# Designing an antibody Fv against 3-hydroxyacyl-ACP dehydratase

Target, 3-hydroxyacyl-ACP dehydratase from Elusimicrobiaceae (residues unprefixed): MSLETALKNCFTGRRENRFLYLIPPGFPAFEGHFPGNPLLPAVCQTGLCADALSRQEGKPLEISAVARAKFMRPVLPGAQVQITLTPRPDGKTLCELADPISGQKFSQIIVQVKERV

Starting Fv (heavy chain H:, light chain L:, each numbered sequentially): VH: QVQLQESGPGLVAPSQSLSITCTVSGFSLTDNAVNWVRQPPGKGLEWLGMINPVGVTYYNSALKSRLSISKDNSKSQVFLKMNSLHTDDTARYYCARQDYSSMAYWGQGTTLTVSS VL: DIVLTQSPASLSASVGETVTITCRASGNVRNQLAWYQQKQGKSPQLLVYYYNKLADGVPSRFSGSGSGTQYSLKINSLQPEDFGSYYCQHSLNFPRTFGGGTKLEIK

Predicted structure:
């Protein structure tokens, strides 16, 4: 199973521009990243952003550029991650990743996407 | 408004199969996960499984070999199947919509009796 | 699998009393614990989610607390309508599991 498919399978719900994911403790990307201190890699967080955008637009999208990424708190095994998508004037999208219940912010990632052919 | 309603056969013989349908309204199965929970008479709640918006299923570890959860998004229906029924499977069966990680909306349940 | 052990299994109390029900998890559930109330003949209803958040419409006399493996549901100033069964449930991972329940009877 590809990492992309594994991330898509974490999707648990949507409300308007908010997309909810559950990252199970056994999610493959935690292995080796890092022993004794498992954290969700940044590439997985941008992958979730691509999935959320693809769901919003109703077509397959992929990240063509990451213009900015700020990581404030680690995404730990078992975390709920809400992704809020906000369009920007420059045509890019701000992806805000947060715990939907506690309000703790994980990351803010500004992405540019393109349609996957 | 969010509603869930279970329907099933009511009475089934041992060794046969159960099929229960959860019909939902007020929300989309492509945007929401649905859980199944049962309760034997006079006993506690037992989580059976969940199906998420993309169709990924998770099951109770002890029942996994006998359970199957599926859905039809266009009909707004979720299906619970259980094979090889035993009298201990007699219970009230509920479906419930997941909000975040909790079951905020429940159906009224349907009773299954497994008896010869 | 995470096992949830509730105590007490049953409890009798008078209207106006304060009661506490506990839920012990076999592993750290990271505050991903919910409480449900079930009145006789009715479907379960969500009371508390994420260990201490009240669901919509739940009276403030209910409160949840705890961390790690130890969680509690407290009911202040017990009312006649609080009679019924209470279940904890974790949502850290799969499978989900419920505690064995606590039956609350009004004296």
């Amino acid at each position: 199973m590809s990492l992309e498919t594994a991330l898509k399978n974490c999707f648990t719900g949507r409300r308007e521009n908010r997309f909810l994911y559950l990252i199970p403790p056994g999610f493959p990307a935690f292995e080796g990243h890092f022993p004794g201190n498992p954290l969700l890699p940044a590439v997985c967080q941008t992958g979730l952003c691509a999935d959320a955008l693809s769901r919003q637009e109703g077509k397959p999208l992929e990240i063509s550029a990451v213009a900015r990424a700020k990581f404030m708190r680690p995404v730990l095994p078992g975390a709920q991650v809400q992704i809020t998508l906000t369009p920007r004037p420059d045509g890019k999208t701000l992806c805000e990743l947060a715990d939907p219940i506690s309000g703790q912010k994980f990351s803010q990632i500004i992405v540019q996407v393109k349609e996957r052919v | 408004q969010v509603q869930l309603q279970e329907s099933g056969p009511g009475l089934v013989a041992p060794s046969q199969s159960l099929s229960i349908t959860c019909t939902v309204s007020g929300f989309s199965l492509t945007d929401n996960a649905v859980n199944w929970v049962r309760q034997p008479p006079g006993k506690g709640l037992e989580w059976l499984g969940m199906i998420n918006p993309v169709g990924v299923t998770y099951y109770n570890s002890a029942l996994k070999s006998r359970l199957s959860i599926s859905k039809d998004n266009s009909k707004s229906q979720v299906f619970l199947k259980m094979n090889s029924l035993h009298t201990d499977d007699t219970a009230r069966y509920y479906c419930a919509r997941q909000d975040y990680s909790s079951m905020a909306y429940w159906g009224q349940g349907t009773t299954l009796t497994v008896s010869s | 699998d995470i096992v949830l052990t509730q105590s007490p299994a049953s409890l009798s109390a008078s209207v106006g009393e304060t009661v506490t029900i506990t839920c012990r998890a076999s592993g750290n559930v990271r505050n991903q614990l919910a409480w449900y109330q079930q009145k006789q003949g009715k479907s379960p209803q969500l009371l508390v989610y994420y260990y201490n958040k009240l669901a919509d419409g739940v009276p403030s006399r209910f409160s949840g607390s705890g961390s790690g493996t130890q969680y509690s549901l407290k009911i202040n100033s017990l009312q006649p309508e609080d009679f019924g069964s209470y279940y904890c449930q974790h949502s850290l991972n799969f499978p989900r599991t419920f505690g064995g329940g606590t039956k609350l009877e009004i004296k």

All structures and outcomes here come from computational prediction, and real binding may differ.

## 1. H:P53V + L:Y49I

H:P53, in CDR-H2, rests against F11 and T12, while framework residue L:Y49 lies against I101. The variant scores far below the starting design. It has no reliable placement on the target, and either the lost proline rigidity or the lost aromatic surface could be responsible.

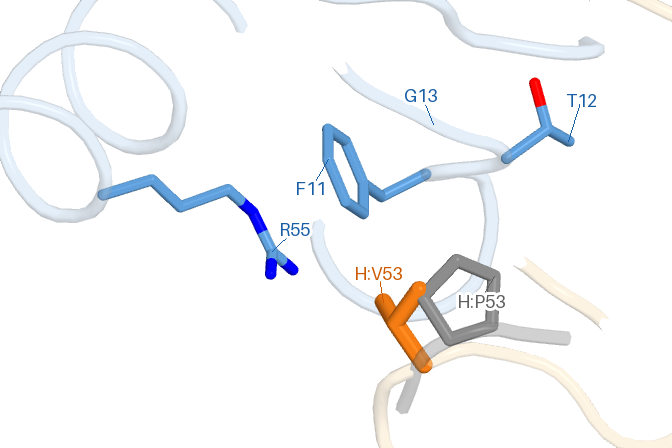
H:P53V near F11 and T12, with the old side chain gray, the new one orange and target residues blue. Dashes in these pictures mark polar contacts in a single prediction; the discussion ignores those that don't recur across predictions.

## 2. H:Y58S + H:Y100K

H:Y58 grazes N9, and H:Y100, in CDR-H3, contacts L20, P100 and I101. Together the changes score far below the start. The docking becomes uncertain. Lysine plausibly suits that nonpolar patch poorly, though its effect cannot be separated from the serine's.

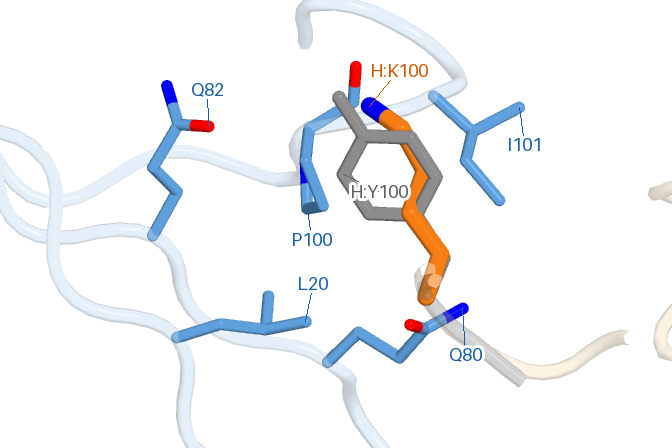
H:Y100K laid onto the earlier pose, near L20, P100 and I101.

## 3. H:N52I + L:R96Y

H:N52, in CDR-H2, hydrogen-bonds to the backbone of N9 and F11, and L:R96 lightly brushes L22. This pair also scores far below the start. With no dependable pose to inspect, it is unclear which change is at fault.

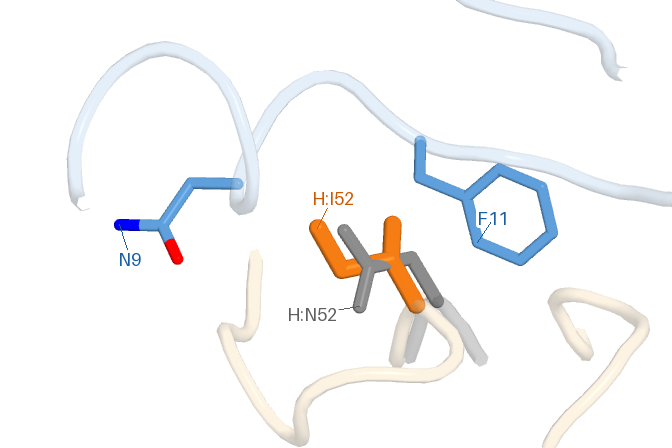
H:N52I beside N9 and F11.

## 4. L:F94V

The ring of L:F94, in CDR-L3, sits against L22. Valine here scores far below the start. The model cannot settle on a complex, suggesting that the shorter side chain misses an important hydrophobic contact.

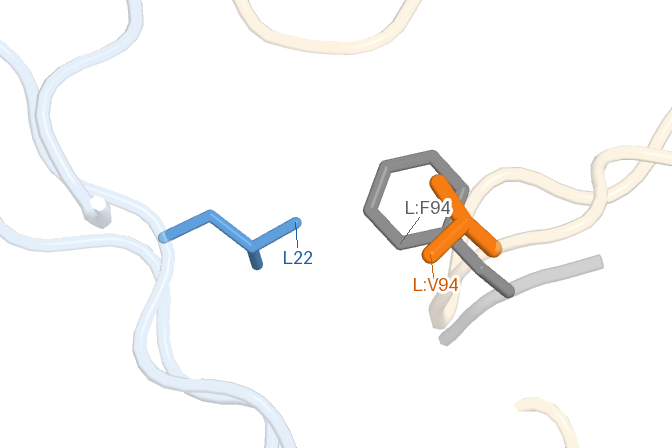
L:F94V next to L22.

## 5. H:V54G + L:Q32W

H:V54 touches N9, and L:Q32, in CDR-L1, hydrogen-bonds to the G78 backbone. The result scores far below the start, which remains the current lead. No trustworthy pose emerges: glycine may loosen CDR-H2, or tryptophan may crowd the target.

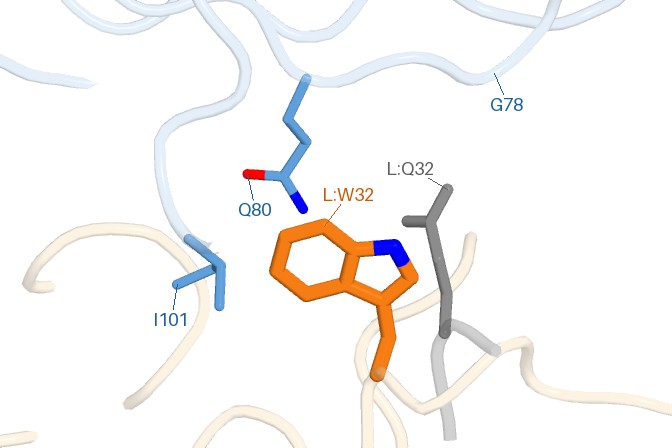
L:Q32W near G78, Q80 and I101.

## 6. H:V54E + H:S101L

H:V54 lies against N9, while H:S101, in CDR-H3, hydrogen-bonds to Q80. The variant scores above the start and becomes the current lead.

H:E54 forms salt bridges with the helix residues K8 and R55, and H:L101 nestles against L22 and Q80. Charge pairing and added nonpolar contact may both help. Elsewhere, L:Q32 loses its bond to G78 and L:N93 leaves P25.

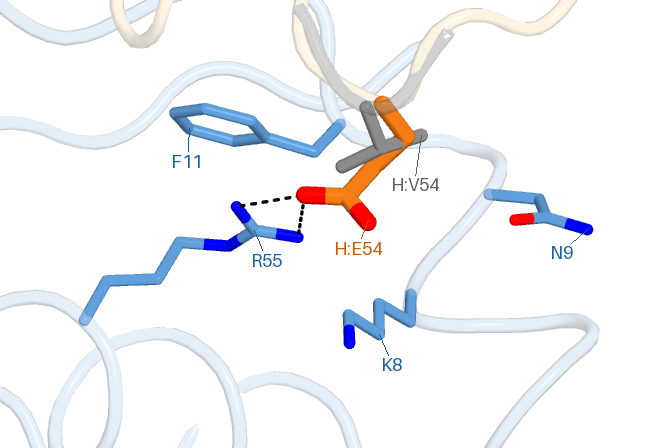
H:V54E with K8, N9 and R55.

## 7. L:Y50M + L:R96M

L:Y50, in CDR-L2, contacts I101 and S102, whereas L:R96 only skims L22. The pair scores below the current lead.

The pose shifts: L:M50 meets P100 and I101, and L:M96 makes no lasting contact. L:Q32 reaches I101, but H:Y100 and L:Y49 lose it, and H:N32 no longer bonds to R15. These losses probably outweigh the gains.

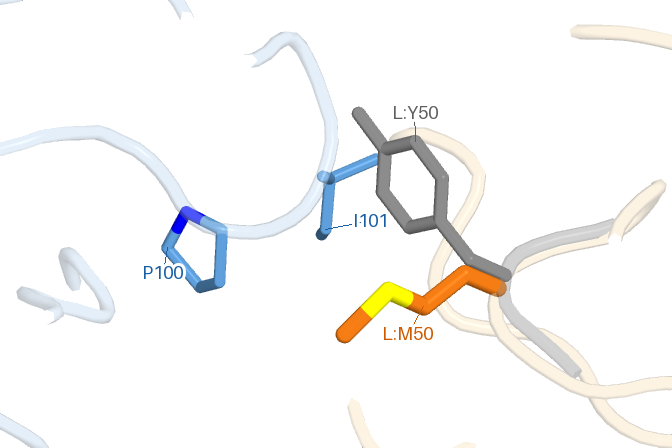
L:Y50M near P100 and I101, with the old binder laid onto the new pose.

## 8. H:N32L + H:D99W

Both original residues engage R15, H:N32 from CDR-H1 through a hydrogen bond and H:D99 from CDR-H3 through a salt bridge. Replacing them scores far below the current lead. The binder's position becomes uncertain, likely because two hydrophobic side chains cannot satisfy the arginine's charge.

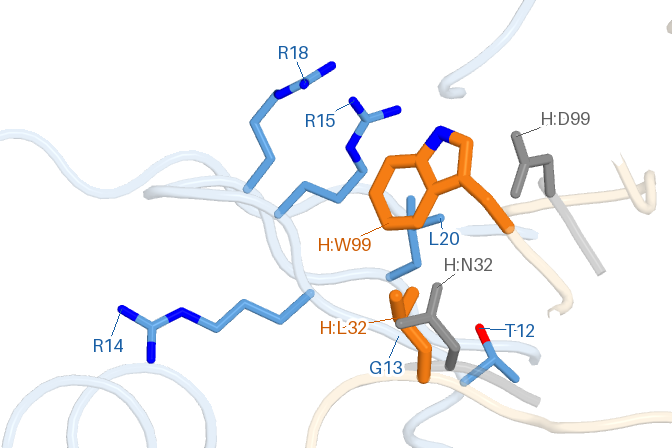
H:N32L + H:D99W around R14, R15 and L20.

## 9. H:N52L

H:N52 still hydrogen-bonds to the backbone of N9 and F11. Leucine scores above the current lead and is carried forward.

H:L52 leans on T12, and this nonpolar contact apparently more than replaces the hydrogen bonds. The isoleucine in variant 3 may have differed through its branching near the backbone, its partner change or the earlier background.

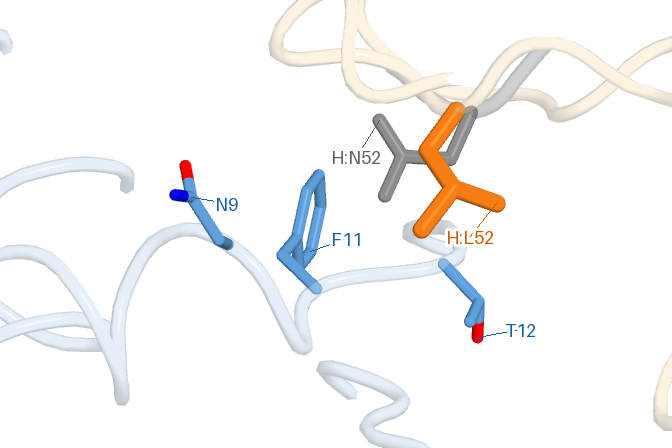
H:N52L beside N9, F11 and T12.

## 10. H:A33Y + L:Y49R

H:A33, in CDR-H1, just reaches T12, and L:Y49 now has only a glancing contact with I101. This variant scores far below the current lead. It yields no credible pose. Tyrosine may not fit the alanine's space, or arginine may be unwelcome beside I101.

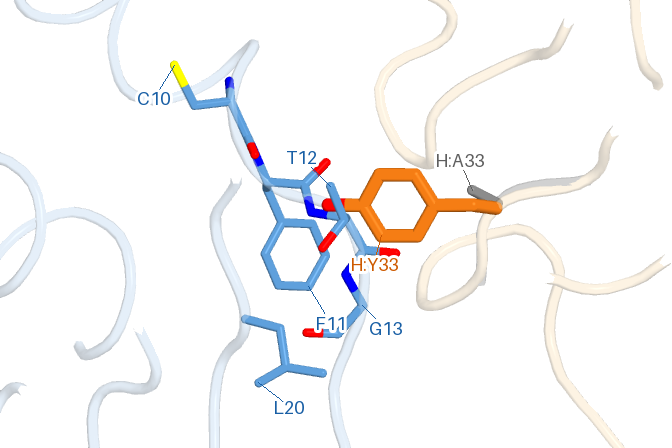
H:A33Y laid onto the earlier pose, near F11, T12 and G13.

## 11. H:N32D + H:P53Q

H:N32 hydrogen-bonds to R15, and H:P53 covers F11 and T12. The combination scores far below the current lead. No dependable complex is predicted. Aspartate could in principle pair with R15, so the lost proline is the likelier cause, though this variant does not isolate it.

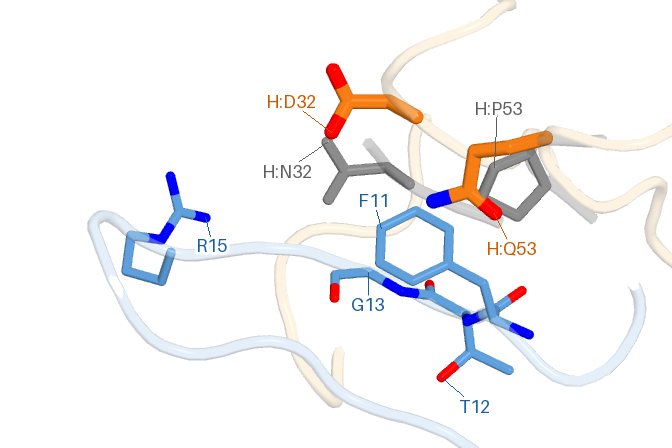
H:N32D + H:P53Q near F11, T12 and R15.

## 12. H:D31Y + H:A33Y

H:D31, in CDR-H1, lies along R14 and shares a backbone-to-backbone hydrogen bond with it, while H:A33 grazes T12. The two tyrosines score far below the current lead. Docking is again unresolved. Both variants containing H:A33Y fare this way, hinting at limited room there, but neither tests it alone.

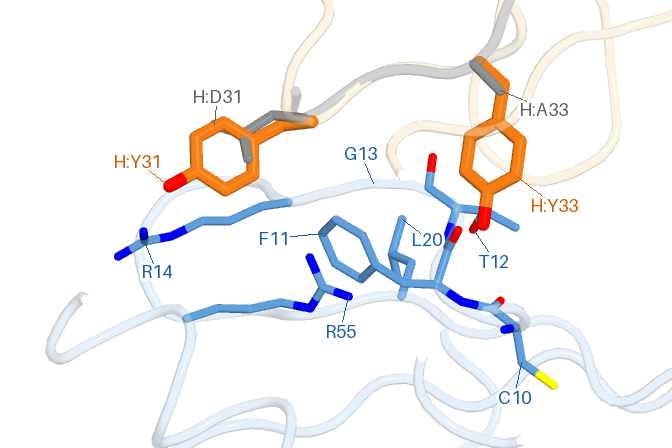
H:D31Y + H:A33Y laid onto the earlier pose, near T12, G13 and R14.

## 13. L:Q32R + L:P95V

Neither L:Q32 nor the CDR-L3 residue L:P95 keeps a consistent target contact at this stage. The variant scores above the current lead and replaces it.

L:R32 hydrogen-bonds to the G78 backbone and lies along Q80, while L:V95 stays out of contact. The pose shifts, bringing H:Y100 from P100 to R15, L:Y50 onto P100 and L:F94 onto P24. H:N32 loses its bond to R15, but a like-charge approach between H:R97 and R15 also disappears. Arginine's reach is a plausible benefit, though valine may contribute by reshaping its loop.

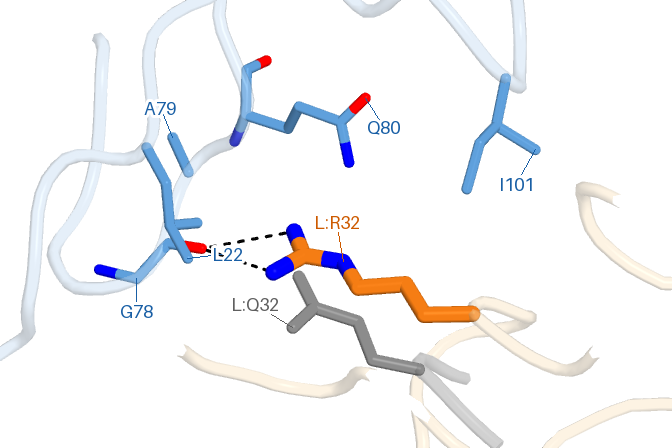
L:Q32R with G78, A79 and Q80.

## 14. H:P53L

H:P53 remains seated against F11 and T12. On its own, leucine scores far below the current lead. The model finds no convincing pose although the side chain is still nonpolar, suggesting that proline's compact shape or backbone constraint matters.

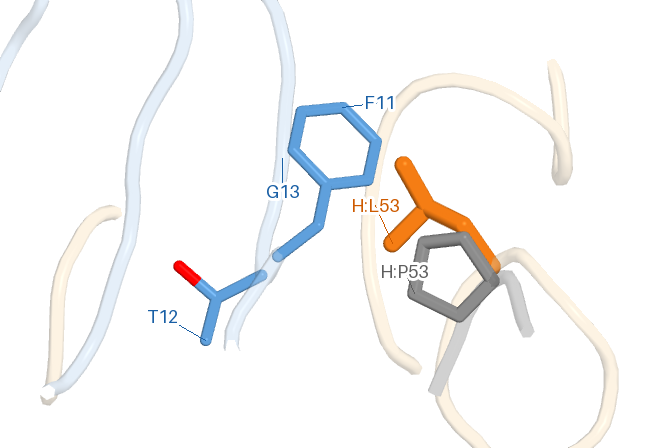
H:P53L beside F11, T12 and G13.

## 15. H:E54A + L:R32Y

H:E54 contacts K8 and forms a salt bridge with R55, while L:R32 engages the G78 backbone and Q80. Changing both scores far below the current lead.

H:A54 only brushes K8 and N9, and L:Y32 makes faint contact with G78, Q80 and the target's D99. Several shifts from variant 13 reverse, returning H:R97 to the vicinity of R15, and H:L52 leaves T12. Losing two polar anchors probably explains the drop.

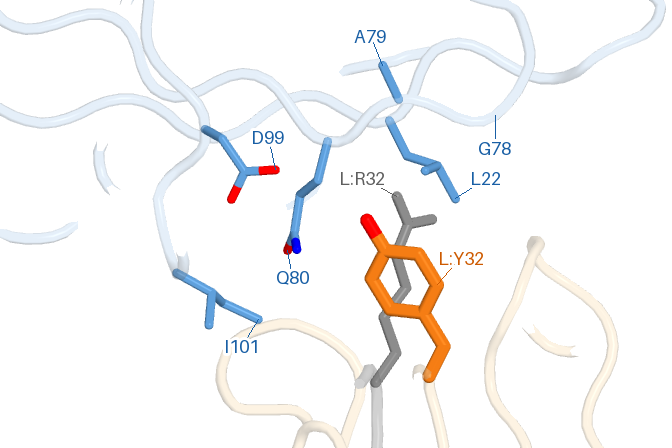
L:R32Y near G78, Q80 and the target's D99.

## 16. H:P53M + H:Y100L

H:P53 touches F11 and T12, and H:Y100 lies against R15 and L20. The pair scores far below the current lead.

Both replacements keep those partners, and H:L100 adds R14. New contacts also link H:Q98 to the T12 backbone, H:L101 to L20 and L:R32 to Q80. However, H:D31 loses R14, including the backbone bond, and H:L52 loses T12. A disturbed fit along this strand may be responsible, though the contacts alone do not explain so large a drop.

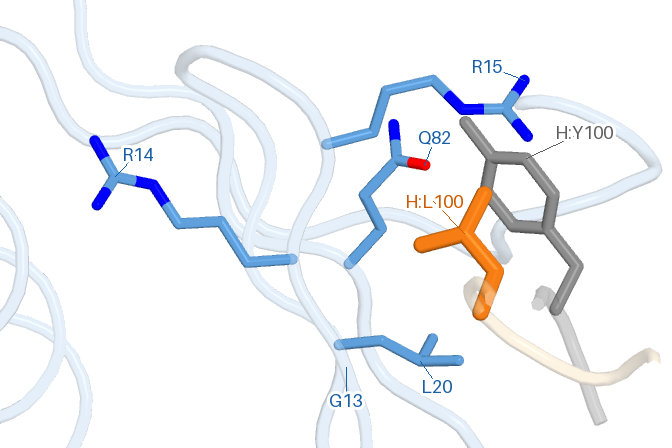
H:Y100L among R14, R15 and L20.

## The final design

Variant 13 is the best overall and scores far above the start, with a confidently predicted interface. It carries H:N52L + H:V54E + H:S101L + L:Q32R + L:P95V.

Final sequence: VH: QVQLQESGPGLVAPSQSLSITCTVSGFSLTDNAVNWVRQPPGKGLEWLGMILPEGVTYYNSALKSRLSISKDNSKSQVFLKMNSLHTDDTARYYCARQDYLSMAYWGQGTTLTVSS VL: DIVLTQSPASLSASVGETVTITCRASGNVRNRLAWYQQKQGKSPQLLVYYYNKLADGVPSRFSGSGSGTQYSLKINSLQPEDFGSYYCQHSLNFVRTFGGGTKLEIK

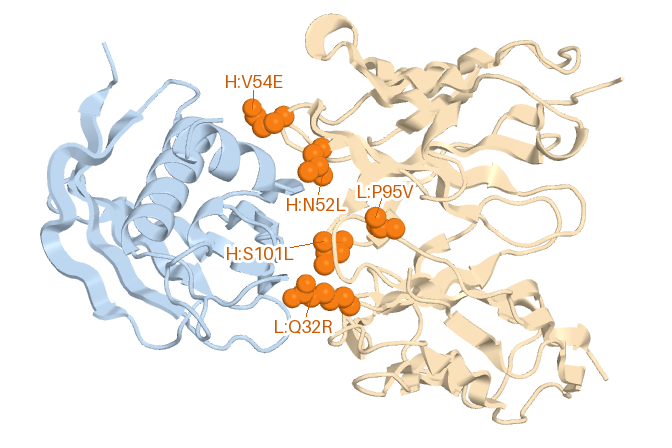
The final complex, with the target pale blue, the binder pale orange and side chains that differ from the start as orange spheres.

## What this target wants from a binder

The predictions favor acidic partners for the target's basic residues: H:E54 for R55 beside K8, and H:D99 and L:D56 for R15. Along F11 to R14, they favor leucine at H:52, proline at H:53 and the backbone hydrogen bond from H:D31.

Aromatic side chains cover the nonpolar patches in the model, with H:Y100 at L20, L:F94 at L22 and P24, and L:Y50 and L:Y51 around I101. Near G78 and Q80, the favored arrangement has L:R30 and L:R32 bonding to the G78 backbone and H:L101 against Q80.

The clearest changes to avoid are H:P53L and L:F94V, each tested alone, and every other replacement tried for H:P53 also scores far below its comparison. On weaker evidence from paired changes, the predictions disfavor bulk at H:33, replacing H:Y100 or L:Y50, and stripping the charged partners from R15, R55 and G78.